The target was a DUF1292 domain-containing protein from Pedobacter: MENFNIQLLEKDYTIEPQENGTFRIFEGEEKIGVIYPEPGDLAIEWKTMDDLEEGFVAQIGELISEHNM

The starting nanobody, numbered sequentially rather than by an antibody scheme, was: EVQLVESGGGLVKPGGSLRLSCAASGFTLNAPMVAWFRQAPGKEREFVSAIFLGDILLYADSVKGRFTISRDNAKNSLYLQMNSLRAEDTAVYYCARISLEGSRYWLGPGLYWGQGTLVTVSS

The predicted pose of the binder on its target:
Amino acid sequence: MENFNIQLLEKDYTIEPQENGTFRIFEGEEKIGVIYPEPGDLAIEWKTMDDLEEGFVAQIGELISEHNM
Amino acid sequence: EVQLVESGGGLVKPGGSLRLSCAASGFTLNAPMVAWFRQAPGKEREFVSAIFLGDILLYADSVKGRFTISRDNAKNSLYLQMNSLRAEDTAVYYCARISLEGSRYWLGPGLYWGQGTLVTVSS
């Protein structure tokens, strides 16, 4: 899976998929953090070990899922 | 006609192993998510394992380290290797091809379930 761009709230982000199933998120050349999917009871839940807001992580994760559809 | 057919279920003693297979016909298993779910008697269907976005392997906490999901695109088949089986793993196991809407397990066009294969773990 190659790098791709998404847009959230009029900001552009570059998404860099990793072979271990995590996703590195960049704003320009600045790395913002890493997110990863986990299975939930009714949905995929997007998580991070970085200091990122849960709402932001969820929104980016939804865009990643939709990009790959 | 589109079908998913699970096989490989049976009776096994605790600590044993089984390999489940799921063969697809009429469509390919190259969906955003292909998964195994299970349903024990009197319980709701629960997630077991998935291949997400082509190559991300996901497992429920209860099966991590014991179960391994894999796919053979040439044979259009999905597999679940189940090791160190426990009585709690007793259930009907279902193969699913899942189209996602956002992060939700979506029940729209392209969502298909098999009829299930019974796994019984008992002494």

Every effect reported here came from scoring the interface of a predicted structure, so neither structures nor outcomes were measured.

The first mutant carried p.Tyr105Asn in the binder's CDR3, and its predicted binding was much weaker than that of the starting design. Tyr105 had rested against target Ala43 and Ile44 while its backbone hydrogen-bonded to that of target Leu42. With asparagine, the binder could not be placed reliably. Asparagine can make the same backbone bond, so the lost aromatic bulk was the likelier cause in this setting.

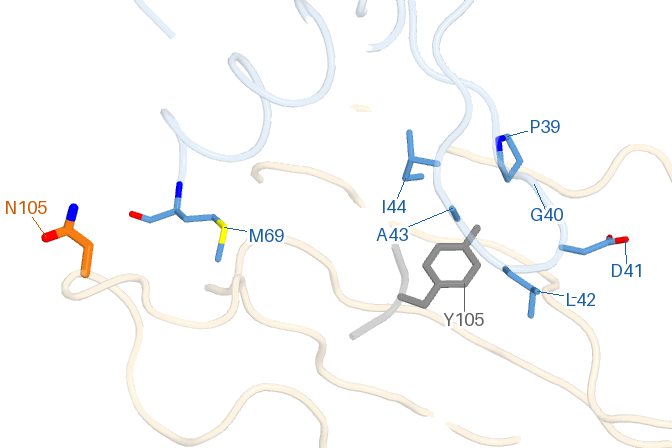
Binder p.Tyr105Asn is overlaid on the earlier pose near target Leu42, Ala43 and Ile44, with the old side chain gray, the new one orange and target residues blue. Here and below, any dashes link polar atoms that lie close in one sampled model; some don't hold up in repeat predictions, and the text doesn't count them.

With p.Ser103Val, also in CDR3, predicted binding was essentially unchanged. Serine had only grazed target Ala43, whereas valine lay against target Ile44 and made a backbone hydrogen bond with it. Binder Leu100 gained contact with target Ser65 and Glu66, and binder Arg104 formed a salt bridge with target Glu62. However, binder Tyr105 left target Ala43 and Ile44, which may have offset those gains. The starting design remained the running best.

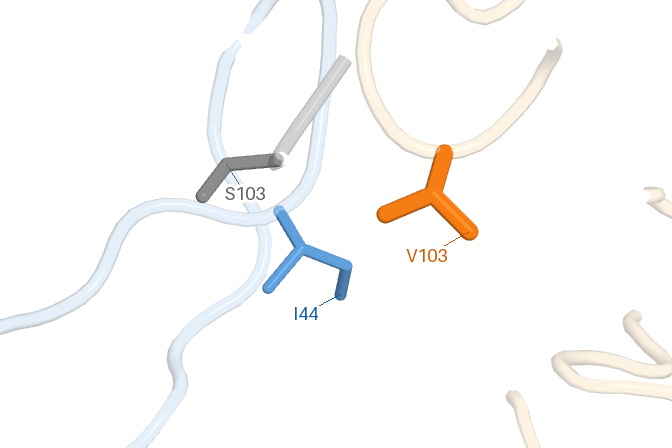
Binder p.Ser103Val is shown beside target Ile44, with the old binder overlaid on the new pose.

In CDR2, p.Leu53Ile made predicted binding much weaker. Leu53 had nestled against Ser65 and Asn68 on a target helix, and the mutant had no dependable binding geometry. Isoleucine matches leucine in size but branches closer to the backbone, which suggested that this site needed a particular shape as well as a hydrophobic side chain.

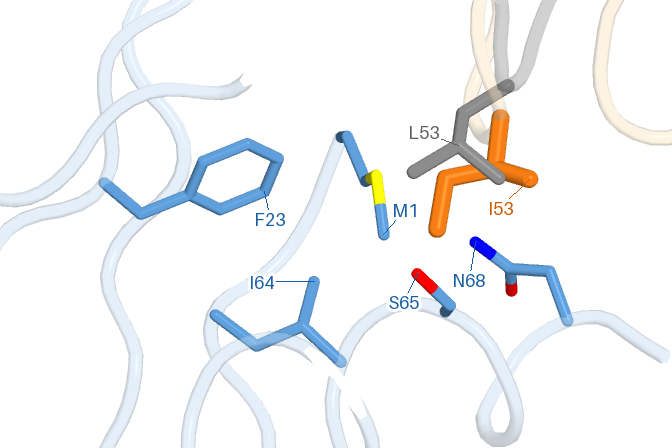
Binder p.Leu53Ile is shown near target Phe23, Ile64, Ser65 and Asn68.

The CDR3 substitution p.Tyr105Met gave weaker predicted binding than the starting design. Tyrosine's contacts with target Leu42, Ala43 and Ile44 gave way to an uncertain placement. The penalty was smaller than with asparagine, perhaps because methionine retained some of the hydrophobic bulk that this version of the loop seemed to need.

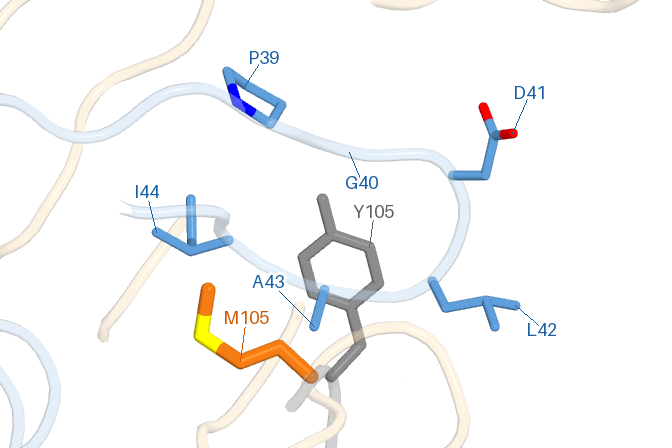
Binder p.Tyr105Met appears alongside the target stretch from Pro39 to Ile44.

Predicted binding became stronger with p.Ser103Leu in CDR3, and this mutant became the running best. In place of serine's faint contact with target Ala43, leucine made a backbone hydrogen bond with target Ile44. Binder Leu100 again reached target Ser65 and Glu66, binder Arg104 paired with target Glu62, and binder Tyr105 withdrew from target Ala43 and Ile44. The loop thus appeared to have resettled to engage the helix. Valine had produced much the same rearrangement, so the contacts did not explain leucine's advantage here.

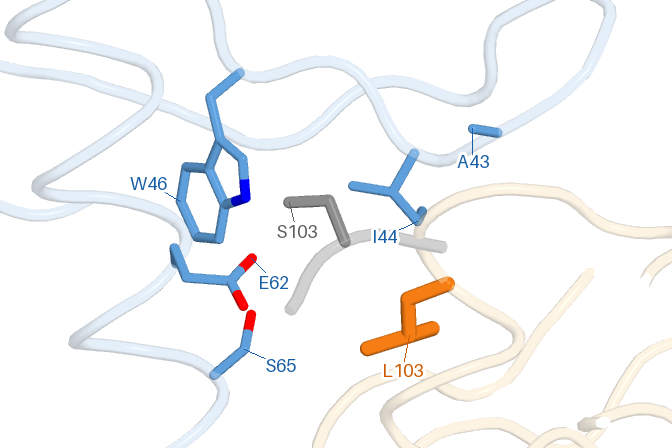
Binder p.Ser103Leu is shown with target Ala43, Ile44, Trp46, Glu62 and Ser65.

Added to the Leu103 design, p.Arg104Thr left predicted binding about the same and was not kept. This CDR3 arginine had formed the salt bridge with target Glu62, while the short, neutral threonine only brushed target Leu42 and Ala43. The charge pair apparently contributed little, as often happens when water competes for both partners.

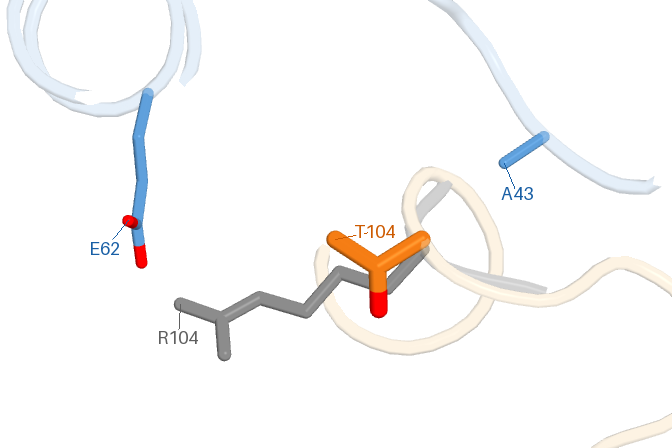
Binder p.Arg104Thr is shown with target Ala43 and Glu62.

The CDR2 mutant p.Phe52Met had far weaker predicted binding than the running best. Phe52 had sat against a hydrophobic patch formed by target Pro37, Ile44 and Trp46, and methionine yielded no trustworthy arrangement of the complex. A flat, rigid ring suits proline and tryptophan surfaces, and a flexible chain probably could not reproduce that fit.

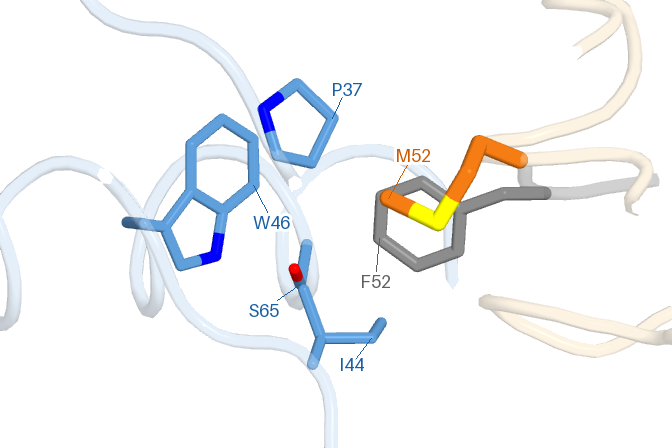
Binder p.Phe52Met appears among target Pro37, Ile44, Trp46 and Ser65.

In CDR3, p.Trp106Val also made predicted binding much weaker. Trp106 had stretched along the target from Pro39 to Ala43, with a backbone hydrogen bond to target Leu42. The valine mutant could not be positioned with confidence. Its small side chain presumably covered too little of this target loop to hold the two backbones together.

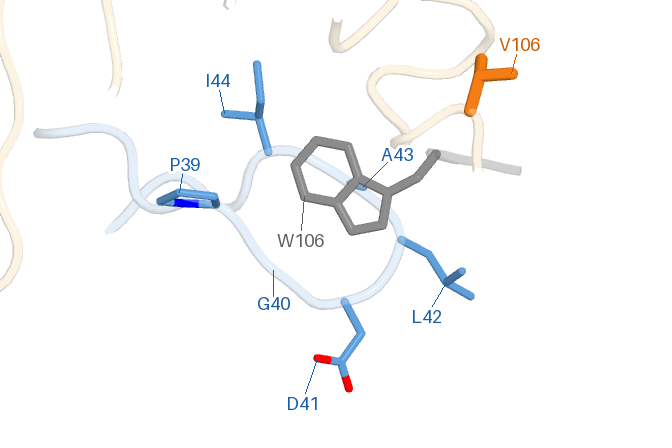
Binder p.Trp106Val is shown along target residues Pro39 through Ile44.

For p.Leu58Pro in CDR2, predicted binding was far weaker. Leu58 had made only glancing contact with target Pro37, Pro39 and Ile44, yet the mutant lacked a reliable binding mode. Such light contacts hardly accounted for the loss. Proline restricts the backbone and removes an amide hydrogen, so it may have distorted the binder locally as well as removing a nonpolar contact.

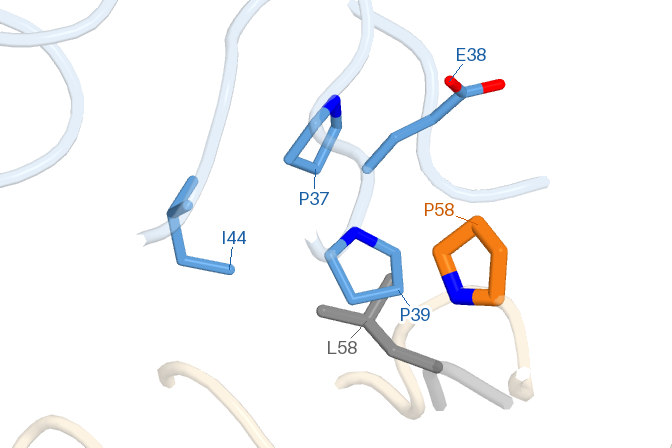
Binder p.Leu58Pro is overlaid on the earlier pose near target Pro37, Glu38, Pro39 and Ile44.

Another CDR2 substitution, p.Asp55Thr, gave stronger predicted binding and joined Leu103 in the running best. Both aspartate and threonine merely skimmed target Met1, so the contacts offered no explanation. Removing a negative charge might have helped against this acidic target, but that remained a conjecture.

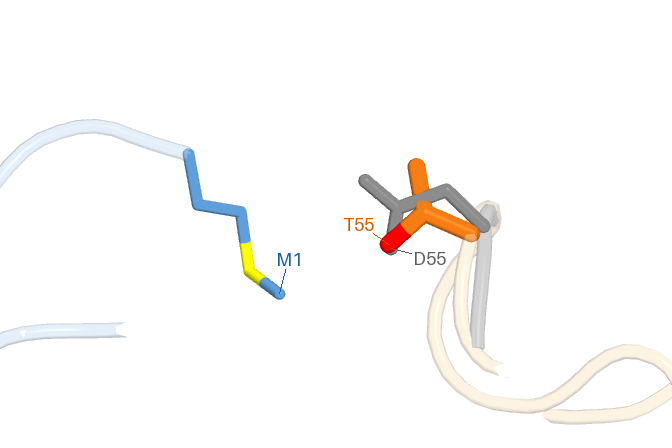
Binder p.Asp55Thr is shown next to target Met1.

On the design carrying Thr55 and Leu103, p.Tyr105Asn made predicted binding stronger and was carried forward. Tyrosine by then leaned only on target Leu42, and asparagine lightly touched target Leu42 and Ala43. The same substitution had been very costly in the starting design, where the ring lay against target Ala43 and Ile44. The CDR3 rearrangement had plausibly relieved it of that role, although the contacts did not show why asparagine was now preferred.

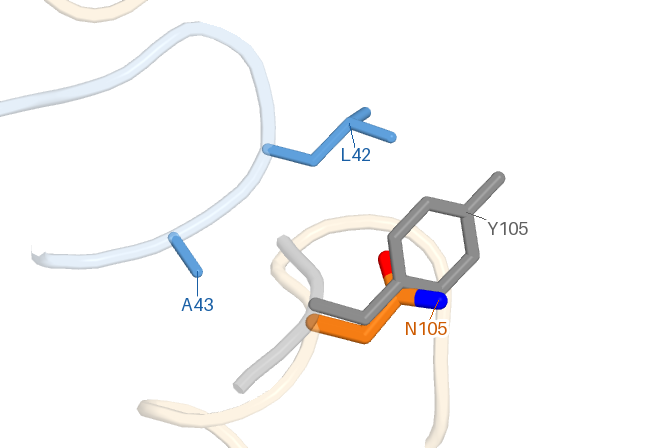
Binder p.Tyr105Asn is shown beside target Leu42 and Ala43.

Against this new running best, p.Leu58Arg in CDR2 produced much weaker predicted binding. Leu58 had been resting on target Pro39, and no credible placement emerged with arginine. A long, charged side chain was probably ill suited to that nonpolar surface. Together with the proline result, this suggested a need for a hydrophobic residue that left the backbone undisturbed.

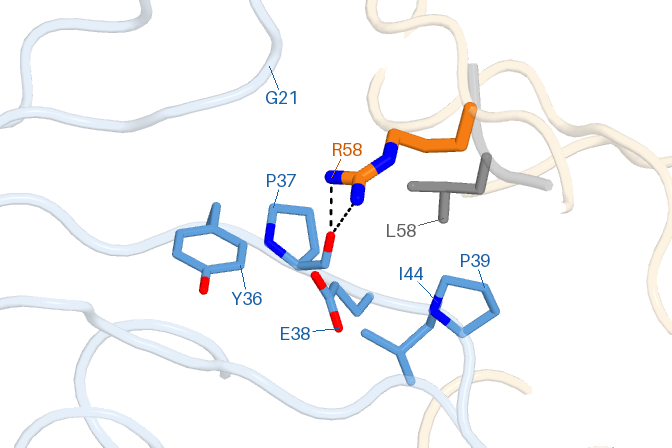
Binder p.Leu58Arg appears near target Tyr36, Pro37, Glu38, Pro39 and Ile44.

The CDR3 reversion p.Leu103Ser left predicted binding far weaker. Leu103 had been in only light contact with target Ala43, Ile44 and Ser65 in this background, but serine held no consistent contact at all. Binder Leu107 also lost its hold on target Leu42, and a new hydrogen bond from binder Trp106 to the backbone of target Asp41 did not compensate. A nonpolar residue at position 103 may therefore have helped to seat the surrounding loop.

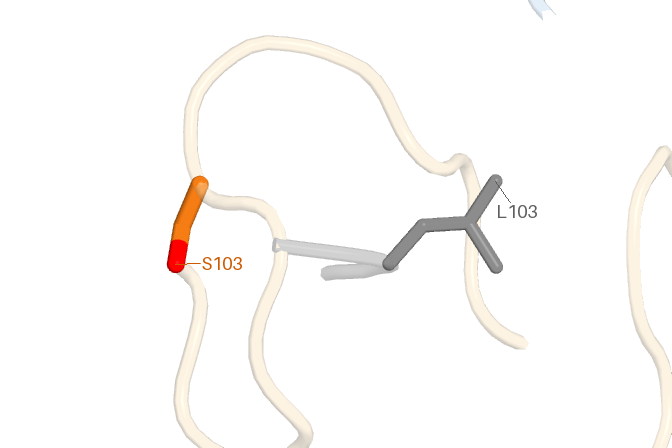
Binder p.Leu103Ser is shown with the old binder overlaid on the new pose and no target residue near enough to draw.

At the same position, p.Leu103Val gave stronger predicted binding, and the mutant became the running best. Valine replaced leucine's marginal contacts with close packing against target Ile44 and a backbone hydrogen bond to it. Valine favors an extended backbone, which may have suited pairing with this target strand. It had brought no gain in the starting design, so its benefit seemed to depend on binder Thr55, Asn105 or both.

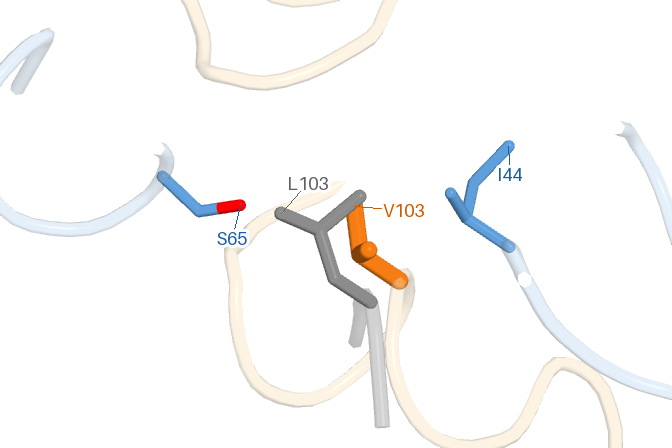
Binder p.Leu103Val is shown with target Ile44 and Ser65.

On the Val103 design, the CDR3 substitution p.Trp106Leu made predicted binding far weaker. Tryptophan had covered the whole target stretch from Pro39 to Ile44 and kept its backbone hydrogen bond with target Leu42, whereas leucine left the binder's position uncertain. Since valine had fared similarly, hydrophobicity alone seemed insufficient, and the broad indole ring was probably what this surface required.

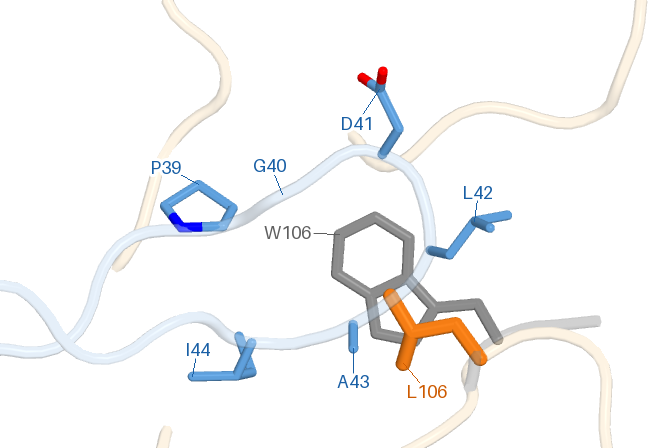
Binder p.Trp106Leu is shown along target residues Pro39 through Ile44.

With p.Leu53Tyr in CDR2, predicted binding was much weaker, and leucine was retained. Tyrosine kept the contact with target Asn68 and reached target Phe23 and Ile64, but gave up target Ser65. Reaching new neighbors evidently did not ensure a better fit. As with isoleucine, the likely reading was that leucine's shape better matched this face of the helix.

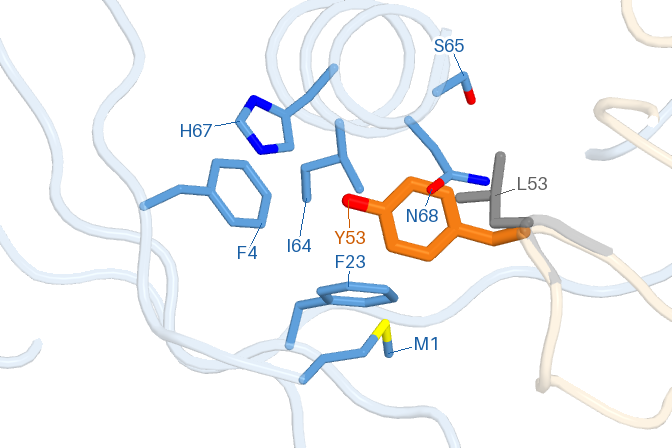
Binder p.Leu53Tyr is shown near target Phe23, Ile64, Ser65 and Asn68.

The best design overall differed from the start by p.Asp55Thr, p.Ser103Val and p.Tyr105Asn. Its predicted binding was far stronger than that of the starting design, and its interface was modelled with confidence. Its sequence was: EVQLVESGGGLVKPGGSLRLSCAASGFTLNAPMVAWFRQAPGKEREFVSAIFLGTILLYADSVKGRFTISRDNAKNSLYLQMNSLRAEDTAVYYCARISLEGVRNWLGPGLYWGQGTLVTVSS

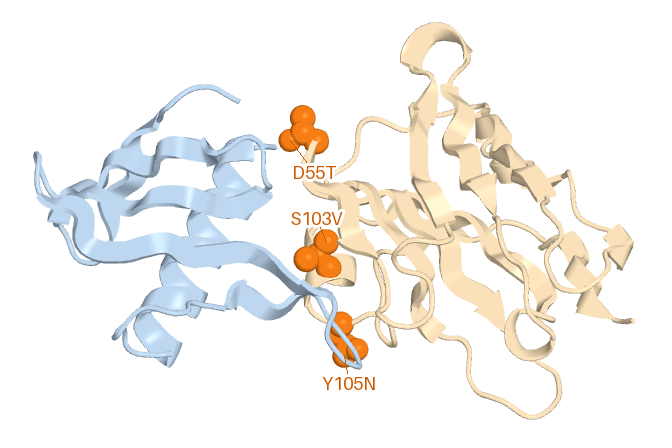
The final complex is shown with the target pale blue, the binder pale orange and binder Thr55, Val103 and Asn105 as orange spheres.

Taken together, the predictions favored a largely hydrophobic interface with closely matched shapes. They called for an aromatic ring at binder position 52, against target Pro37, Ile44 and Trp46, and for tryptophan at binder position 106, along target Pro39 to Ile44. Leucine was preferred at binder position 53, on target Ser65 and Asn68, and at binder position 58, on target Pro39. Binder position 103 did best with a nonpolar side chain, ultimately a valine whose backbone paired with target Ile44. Threonine was favored over aspartate at binder position 55, while the salt bridge from binder Arg104 appeared dispensable where it was tested.

The predictions disfavored trading either aromatic anchor for the non-aromatic residues tried, and they also argued against isoleucine or tyrosine at binder position 53, proline or arginine at 58, and serine at 103. Asparagine at binder position 105 was favored only after CDR3 had shifted, so substitutions in that loop were best judged alongside their neighbors.